The surface covered by this nanobody comprised a helix studded with charged side chains, a neighbouring strand with an exposed backbone edge, and a hydrophobic patch between them. It belonged to a CbiX/SirB N-terminal domain-containing protein from Gammaproteobacteria.

Target sequence: MKSLVIVAHGSRRQASNEEVKVLAAKVEQHLPSGFSGVKVAFLELASPSIEATIDACYEEGASEVVVLPYFLSEGTHVAKDVPSEVGKAMDKWPDKKIDIVPHIGSLDSMIDLILSVCTTAD

Starting nanobody: QVQLQESGGGLVQAGGSLRLSCAASRSISWLLYVNWYRQPPGMQRELVATISYDDRIEYADSVKGRFTISRDRARNTVYLQMNSLKPEDTGVYYCNAERYDSKTGKEYNYWGQGTQVTVSS

A model of the two together, with the target as the first chain:
Amino acid sequence: MKSLVIVAHGSRRQASNEEVKVLAAKVEQHLPSGFSGVKVAFLELASPSIEATIDACYEEGASEVVVLPYFLSEGTHVAKDVPSEVGKAMDKWPDKKIDIVPHIGSLDSMIDLILSVCTTAD
Amino acid sequence: QVQLQESGGGLVQAGGSLRLSCAASRSISWLLYVNWYRQPPGMQRELVATISYDDRIEYADSVKGRFTISRDRARNTVYLQMNSLKPEDTGVYYCNAERYDSKTGKEYNYWGQGTQVTVSS
Repeated sequence: MKSLVIVAHGSRRQASNEEVKVLAAKVEQHLPSGFSGVKVAFLELASPSIEATIDACYEEGASEVVVLPYFLSEGTHVAKDVPSEVGKAMDKWPDKKIDIVPHIGSLDSMIDLILSVCTTAD
Repeated sequence: QVQLQESGGGLVQAGGSLRLSCAASRSISWLLYVNWYRQPPGMQRELVATISYDDRIEYADSVKGRFTISRDRARNTVYLQMNSLKPEDTGVYYCNAERYDSKTGKEYNYWGQGTQVTVSS
């Protein structure tokens, strides 16, 4: 079974972090077969960390983790920090599978999402 | 530890094609970069193609338009499709994976053993 980990930047504003957690809970209600859950991790400024979240997935029996960077755009710092943090977990779990997919802002579906605002604004 | 194994090299006539594979012993889609290097006879190793974990791709000018890097995340394999091969493409081709630890600044590099590509005229 796979676990989805949504990685957000993290914020001192707890309301911002809670918005991501609320989204993740809604996503969990619609998971396709093969996925058993969704967790949220933060790169900085909030808990849990990326490493701790991946550890928890594997401890709970996931065989595979899919990491989605929840960023509209990636700067050089973010682009290096996510794989670096994932690597810390993977040192502990050499036999487990993981995949970091392209960040959410780069998905083709983002085009349709943005354009939906144009329809609603009518 | 990440173990990398190249395959798909061989002898081919100019204008021909080869597809190289780099099979990894474990998931590598979390590594910062996976690269193809080549070492022509009597020359230094040179970068040919790069793919980042988020699928950003770069090529050396000498191979743009002829070579294509791609990956199969499920099979832990990175490919180099080489078309319109020239004698100057002859060399040992190496798969390389880069890991970066942002806290320490330490870089880790994993290398395969290489696969020979020979392009005859």

Residues are numbered sequentially along each chain, not by an antibody scheme. At the outset, the binder's CDR1 lay along the strand and placed W30 against target V86, G87, M90, I98 and I100. CDR2 set Y53 near the start of the helix, and CDR3 ran along the helix's polar face. All structures and changes in binding described here were calculated, and none was measured. Each step made swaps in the best binder so far, called the reference.

In the first step, L32G/R99Y/Y100T greatly reduced predicted binding. Binder L32 and Y100 had rested against target K80, while R99 had formed a salt bridge with target D91. The variant could not be placed reliably, so the loss of that packing and charge pairing was only a plausible cause.

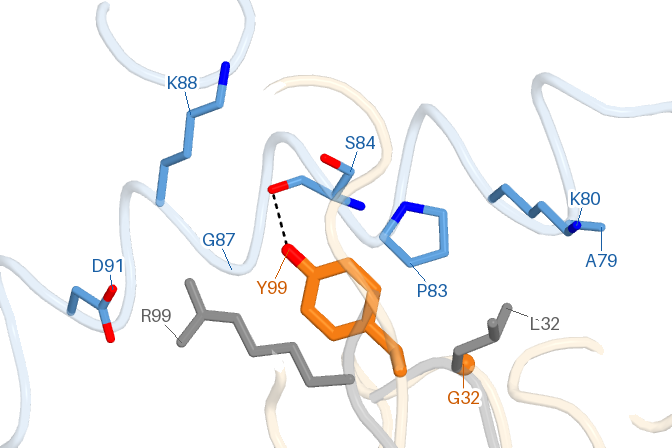
R99Y and L32G near target K80, G87 and D91, with old side chains gray, new ones orange and target residues blue. In every panel, a dashed line is a polar contact in that particular model; only those that persist from model to model count as bonds in the text.

S27F/Y53W ranked lower than the reference. Phenylalanine gave up serine's hydrogen bond to the backbone of target I98. Tryptophan reached target P69 and V78 but lost tyrosine's hydrogen bond to target E74. The extra bulk apparently did not repay these polar losses.

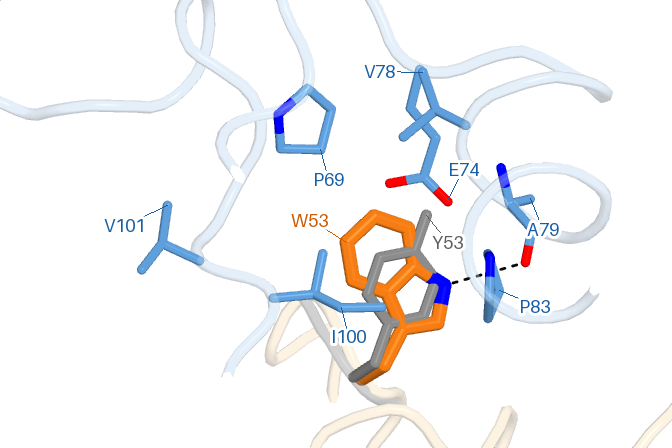
Y53W among target P69, E74, V78, A79 and P83.

Computed binding fell steeply with S29I/R99H. Binder S29 had hydrogen-bonded to target D99 and the I98 backbone, which an isoleucine side chain cannot do. Histidine, short and mostly neutral, was unlikely to replace arginine opposite target D91. No dependable structure emerged to separate the effects.

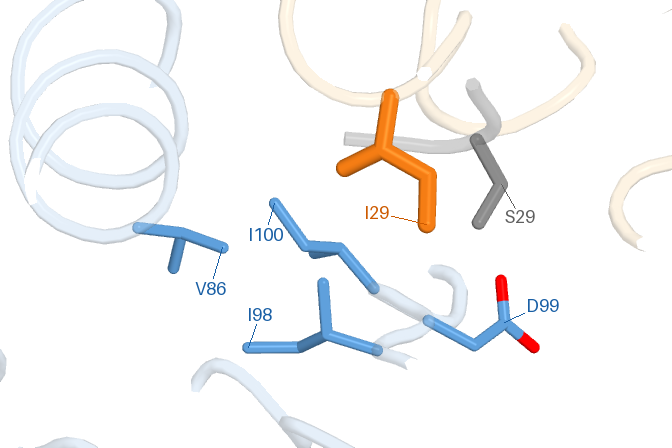
S29I beside target I98, D99 and I100.

R56K/E58K/S102R improved predicted binding and became the reference. In CDR3, S102 had hydrogen-bonded to target D81 and S84, whereas the longer, positive arginine formed salt bridges across an acidic cluster of target E44, D81 and E85. Binder K56 paired with target E74, K58 found no lasting partner, and binder E107 gained a salt bridge to target K80. Charge matching was the likely benefit, though no swap was tested alone.

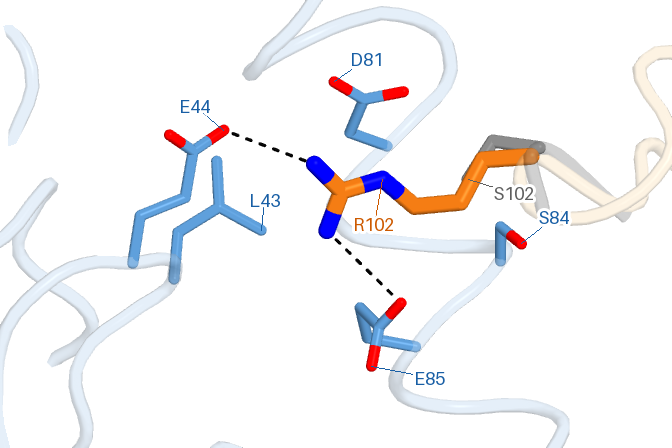
S102R facing target E44, D81, S84 and E85.

The L32W/Y53L variant was expected to be a much weaker binder. Binder Y53 had lain against target A79, P83 and I100 and hydrogen-bonded to the A79 backbone. Leucine could not supply that bond, and tryptophan may have been too bulky beside target K80, but the modelled arrangement was too uncertain to tell.

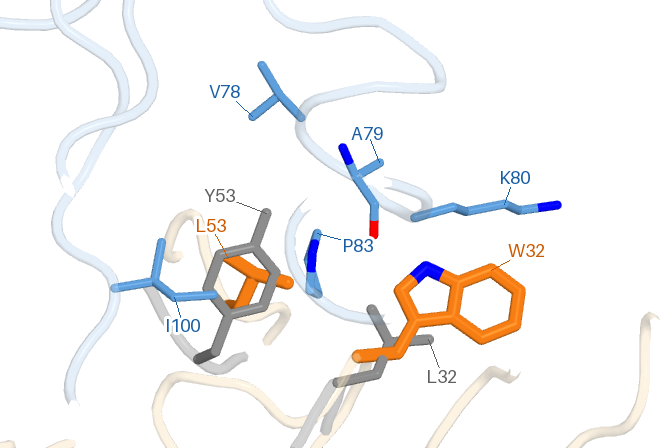
Y53L and L32W near target A79, K80, P83 and I100.

Y100L/R102D was predicted to be harmful. Leucine still touched target K80, but the backbone hydrogen bond from that position to target S84 disappeared. Aspartate gave up the arginine's salt bridges and put a negative charge beside target D81, probably turning attraction into repulsion.

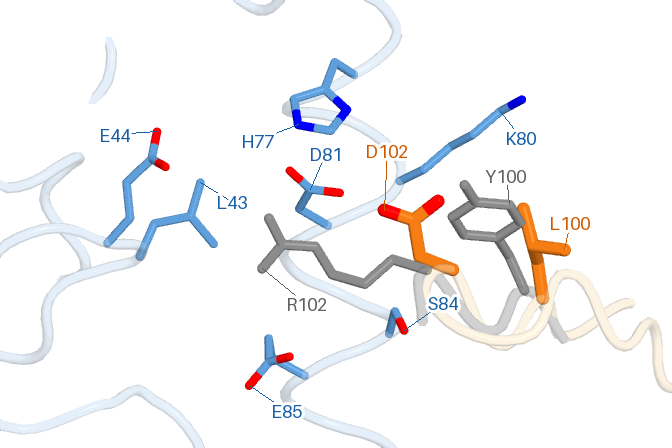
R102D and Y100L near target E44, K80, D81 and E85.

With W30Y/L32Q/Y53L, computed binding went down. Binder Y30 covered the same target residues as tryptophan had, and Q32 hydrogen-bonded to the backbone of target K80. L53, however, retained only target P83, and binder S29 traded its hydrogen bonds to target I98 and D99 for a backbone bond to I100. The losses seemed to outweigh the gains.

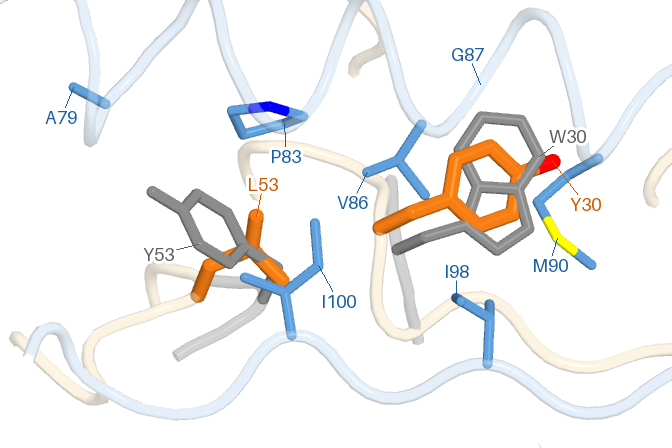
W30Y and Y53L against target P83, V86, M90 and I100.

D54N/R102S/N109H reduced predicted binding. Asparagine replaced a like-charge approach to target E74 with a hydrogen bond, and binder H109 made no stable contact. The return to serine removed the salt bridges to the target's acidic cluster, making it the likeliest cause.

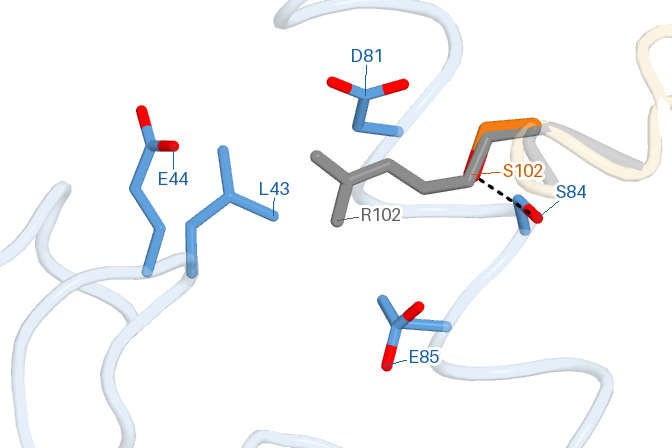
R102S opposite target E44, D81, S84 and E85.

R26L/S27G/Y53D ranked far lower. Binder R26 had hydrogen-bonded to the backbone of target M90 and leaned on P94, while S27 had made only glancing contact. The variant had no convincing placement. Losing the arginine's hold and putting a carboxylate on the nonpolar site of binder Y53 could both have contributed.

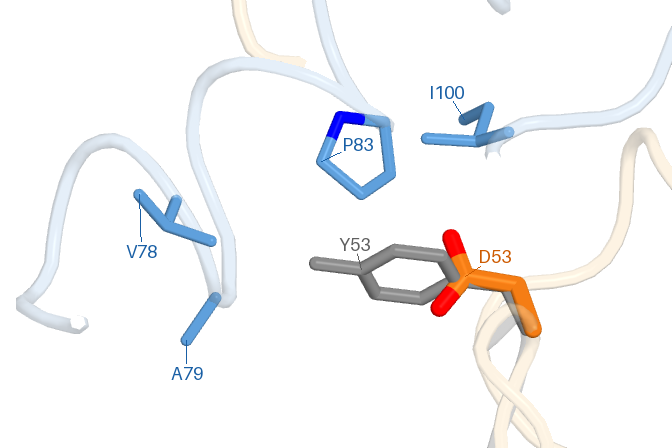
Y53D laid onto the reference pose, near target A79, P83 and I100.

Predicted binding dropped sharply with S27L/Y53D/R99K. Aspartate again removed the ring that had covered target P83 and I100, and again the complex was uncertain. Lysine preserved the charge facing target D91, though perhaps not arginine's reach. The shared swap cast suspicion on Y53D without isolating it.

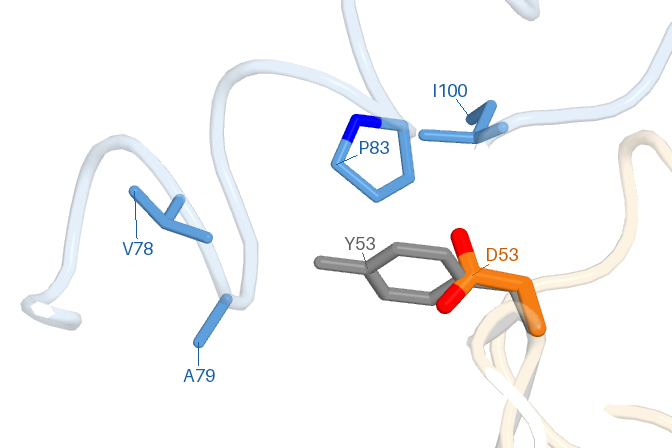
Y53D superimposed on the reference pose, beside target V78, A79, P83 and I100.

D55G/K103D was predicted to be helpful, and both swaps were carried forward. Neither original side chain had held a steady contact, nor did the glycine. Binder D103 formed a salt bridge with target K88, which may have outweighed its nearness to negative E85 and the loss of binder S29's hydrogen bond to target D99.

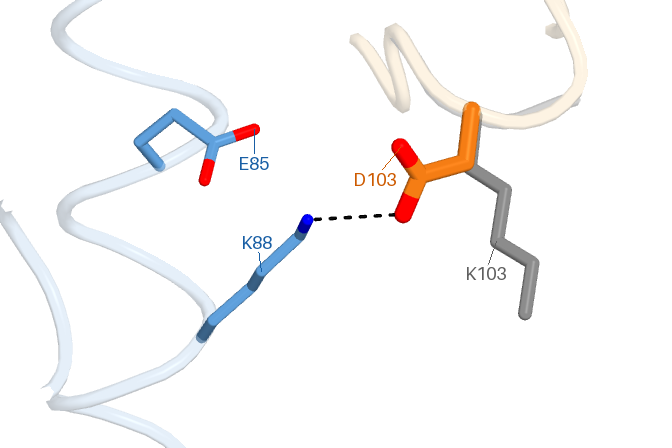
K103D beside target E85 and K88.

Y100P/D101Q/R102Q sent computed binding far down. Binder D101 had only grazed target S84, but the backbones of Y100 and R102 had both hydrogen-bonded to it. Proline could have distorted this stretch of CDR3, and neutral glutamine could not replace the salt bridges of R102. No trustworthy structure was available to confirm either idea.

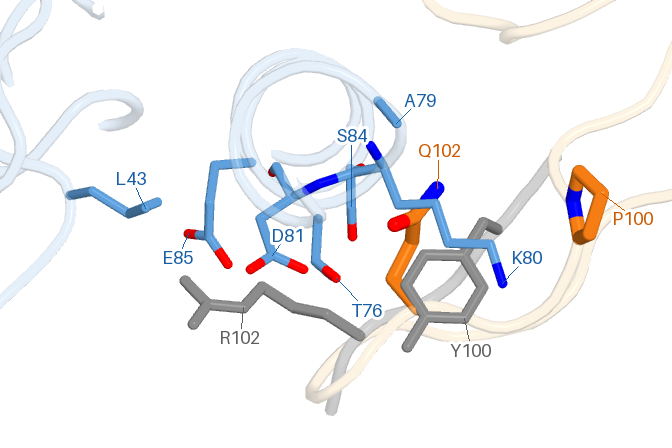
R102Q and Y100P laid onto the reference pose, near target E44, K80, D81, S84 and E85.

R99Q/Y100E/R102S was expected to give a far weaker binder. Removing both arginines cost the salt bridges to target D91 and to the acidic cluster. Binder E100 paired with target K80 as E107 let go of it, and binder D101 paired with target K88, but these new pairs apparently fell well short of compensating.

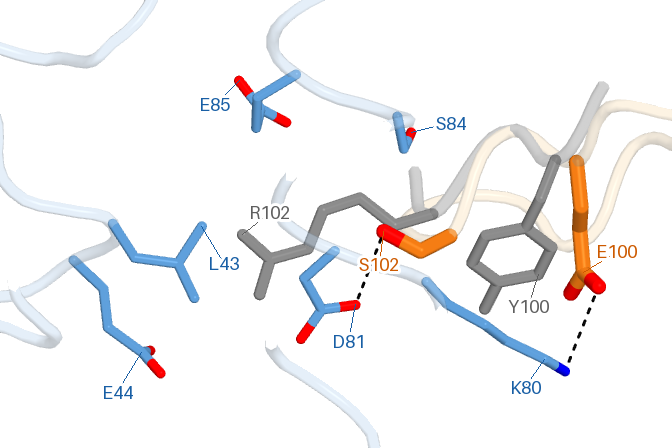
R102S and Y100E near target E44, K80, D81 and E85.

S27D/N109H ranked higher and became the reference. Binder S27 had by then only brushed target P94 and K96, whereas aspartate settled against target K97 and hydrogen-bonded to the I98 backbone. The binder's framework residues R73 and N76 also gained hydrogen bonds to K97. Since H109 had no steady target partner, closer engagement of the strand was the more evident explanation.

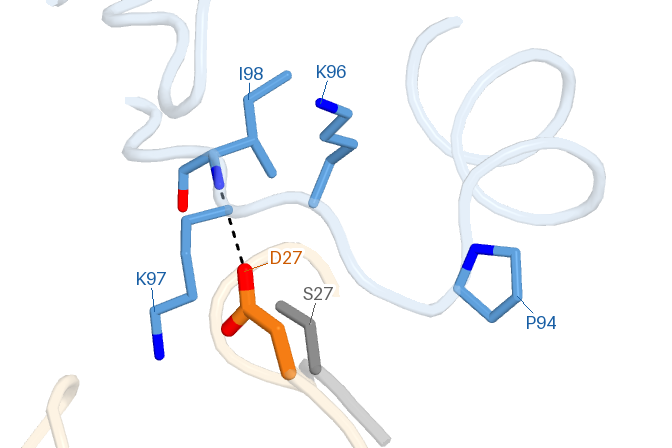
S27D beside target P94, K96, K97 and I98.

Predicted binding was reduced by L32Y/Y53F/Y100F. Binder F100 kept its predecessor's contacts, and Y32 touched target A79 as well as K80. F53 preserved the ring's packing but, lacking a hydroxyl, lost the bond to the target A79 backbone. That loss may have mattered, as may the separation of binder W30 from target V86 and binder D54 from target P102.

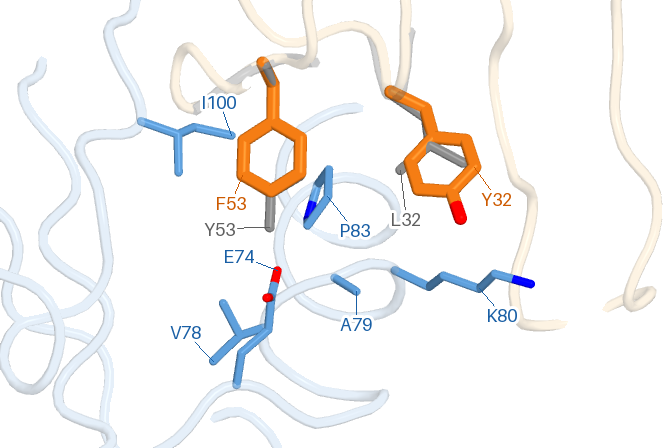
Y53F and L32Y near target A79, K80, P83 and I100.

Y53S/D101H lowered computed binding. Histidine, like the aspartate before it, scarcely met target S84. Serine lost the bond to target A79 and only skimmed P83 and I100, suggesting that it was too small for the site. Binder R102 also lost packing against target S84 and E85.

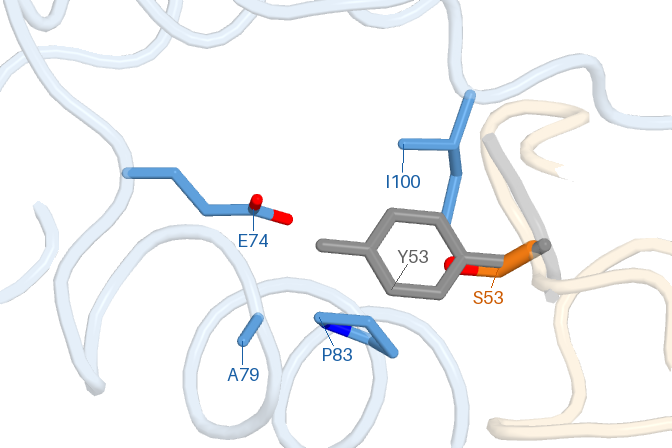
Y53S opposite target A79, P83 and I100.

The pair R26K/D103L was predicted to be harmful. Lysine kept the positive charge but lost the hydrogen bond to the target M90 backbone and most contact with P94, hinting that arginine's shape mattered there. Leucine forfeited the salt bridge to target K88.

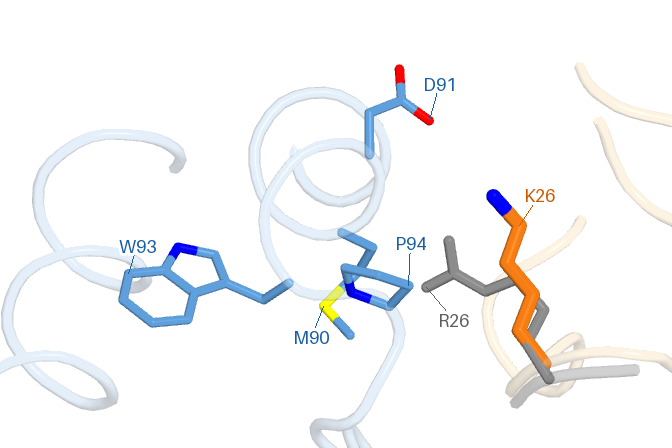
R26K near target M90, W93 and P94.

Y53H/D103N ranked below the reference. Histidine kept the hydrogen bond to target A79 and the contact with P83, but its smaller ring no longer lay against A79 or I100. Neutral asparagine reduced the salt bridge with target K88 to a faint touch. Either loss could have accounted for the result.

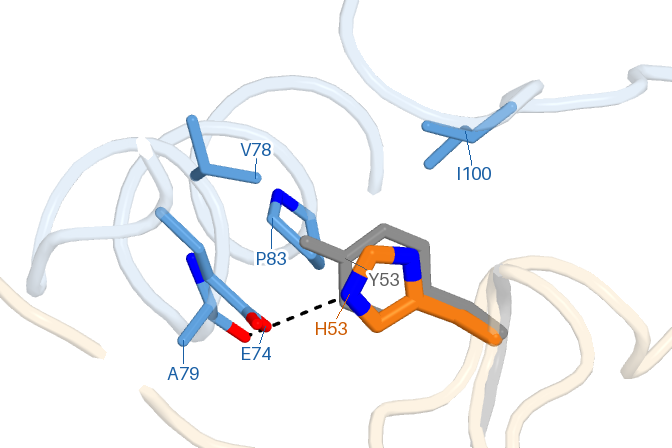
Y53H among target A79, P83 and I100.

The best design overall carried S27D/D55G/R56K/E58K/S102R/K103D/N109H. It ranked far higher than the starting nanobody, and its interface was predicted with confidence.

Final sequence: QVQLQESGGGLVQAGGSLRLSCAASRDISWLLYVNWYRQPPGMQRELVATISYDGKIKYADSVKGRFTISRDRARNTVYLQMNSLKPEDTGVYYCNAERYDRDTGKEYHYWGQGTQVTVSS

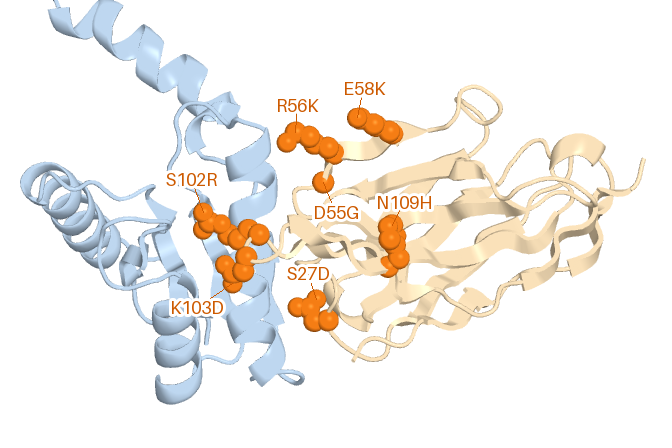
The final complex, with the target pale blue, the binder pale orange and side chains that differ from the start shown as orange spheres.

Taken together, the predictions favored a binder with aromatic side chains on the hydrophobic patch and matched charges around it. Binder W30 covered target V86, M90 and I98. Tyrosine appeared to suit binder position 53 by combining packing with a hydrogen bond to the target A79 backbone, and every variant replacing it ranked lower, although always alongside other swaps. In CDR1, the favored R26, D27 and S29 each offered a polar contact to the target backbone.

Along the helix, the preferred charges were local: binder R99 opposite target D91, R102 opposite target E44, D81 and E85, D103 opposite target K88, and E107 opposite target K80, where binder L32 and Y100 also packed. The swaps at binder positions 55, 56, 58 and 109 had no steady contacts in the final complex, so their value remained unclear. The predictions argued against shrinking or charging Y53, removing the interface arginines, or placing an acid at binder position 102.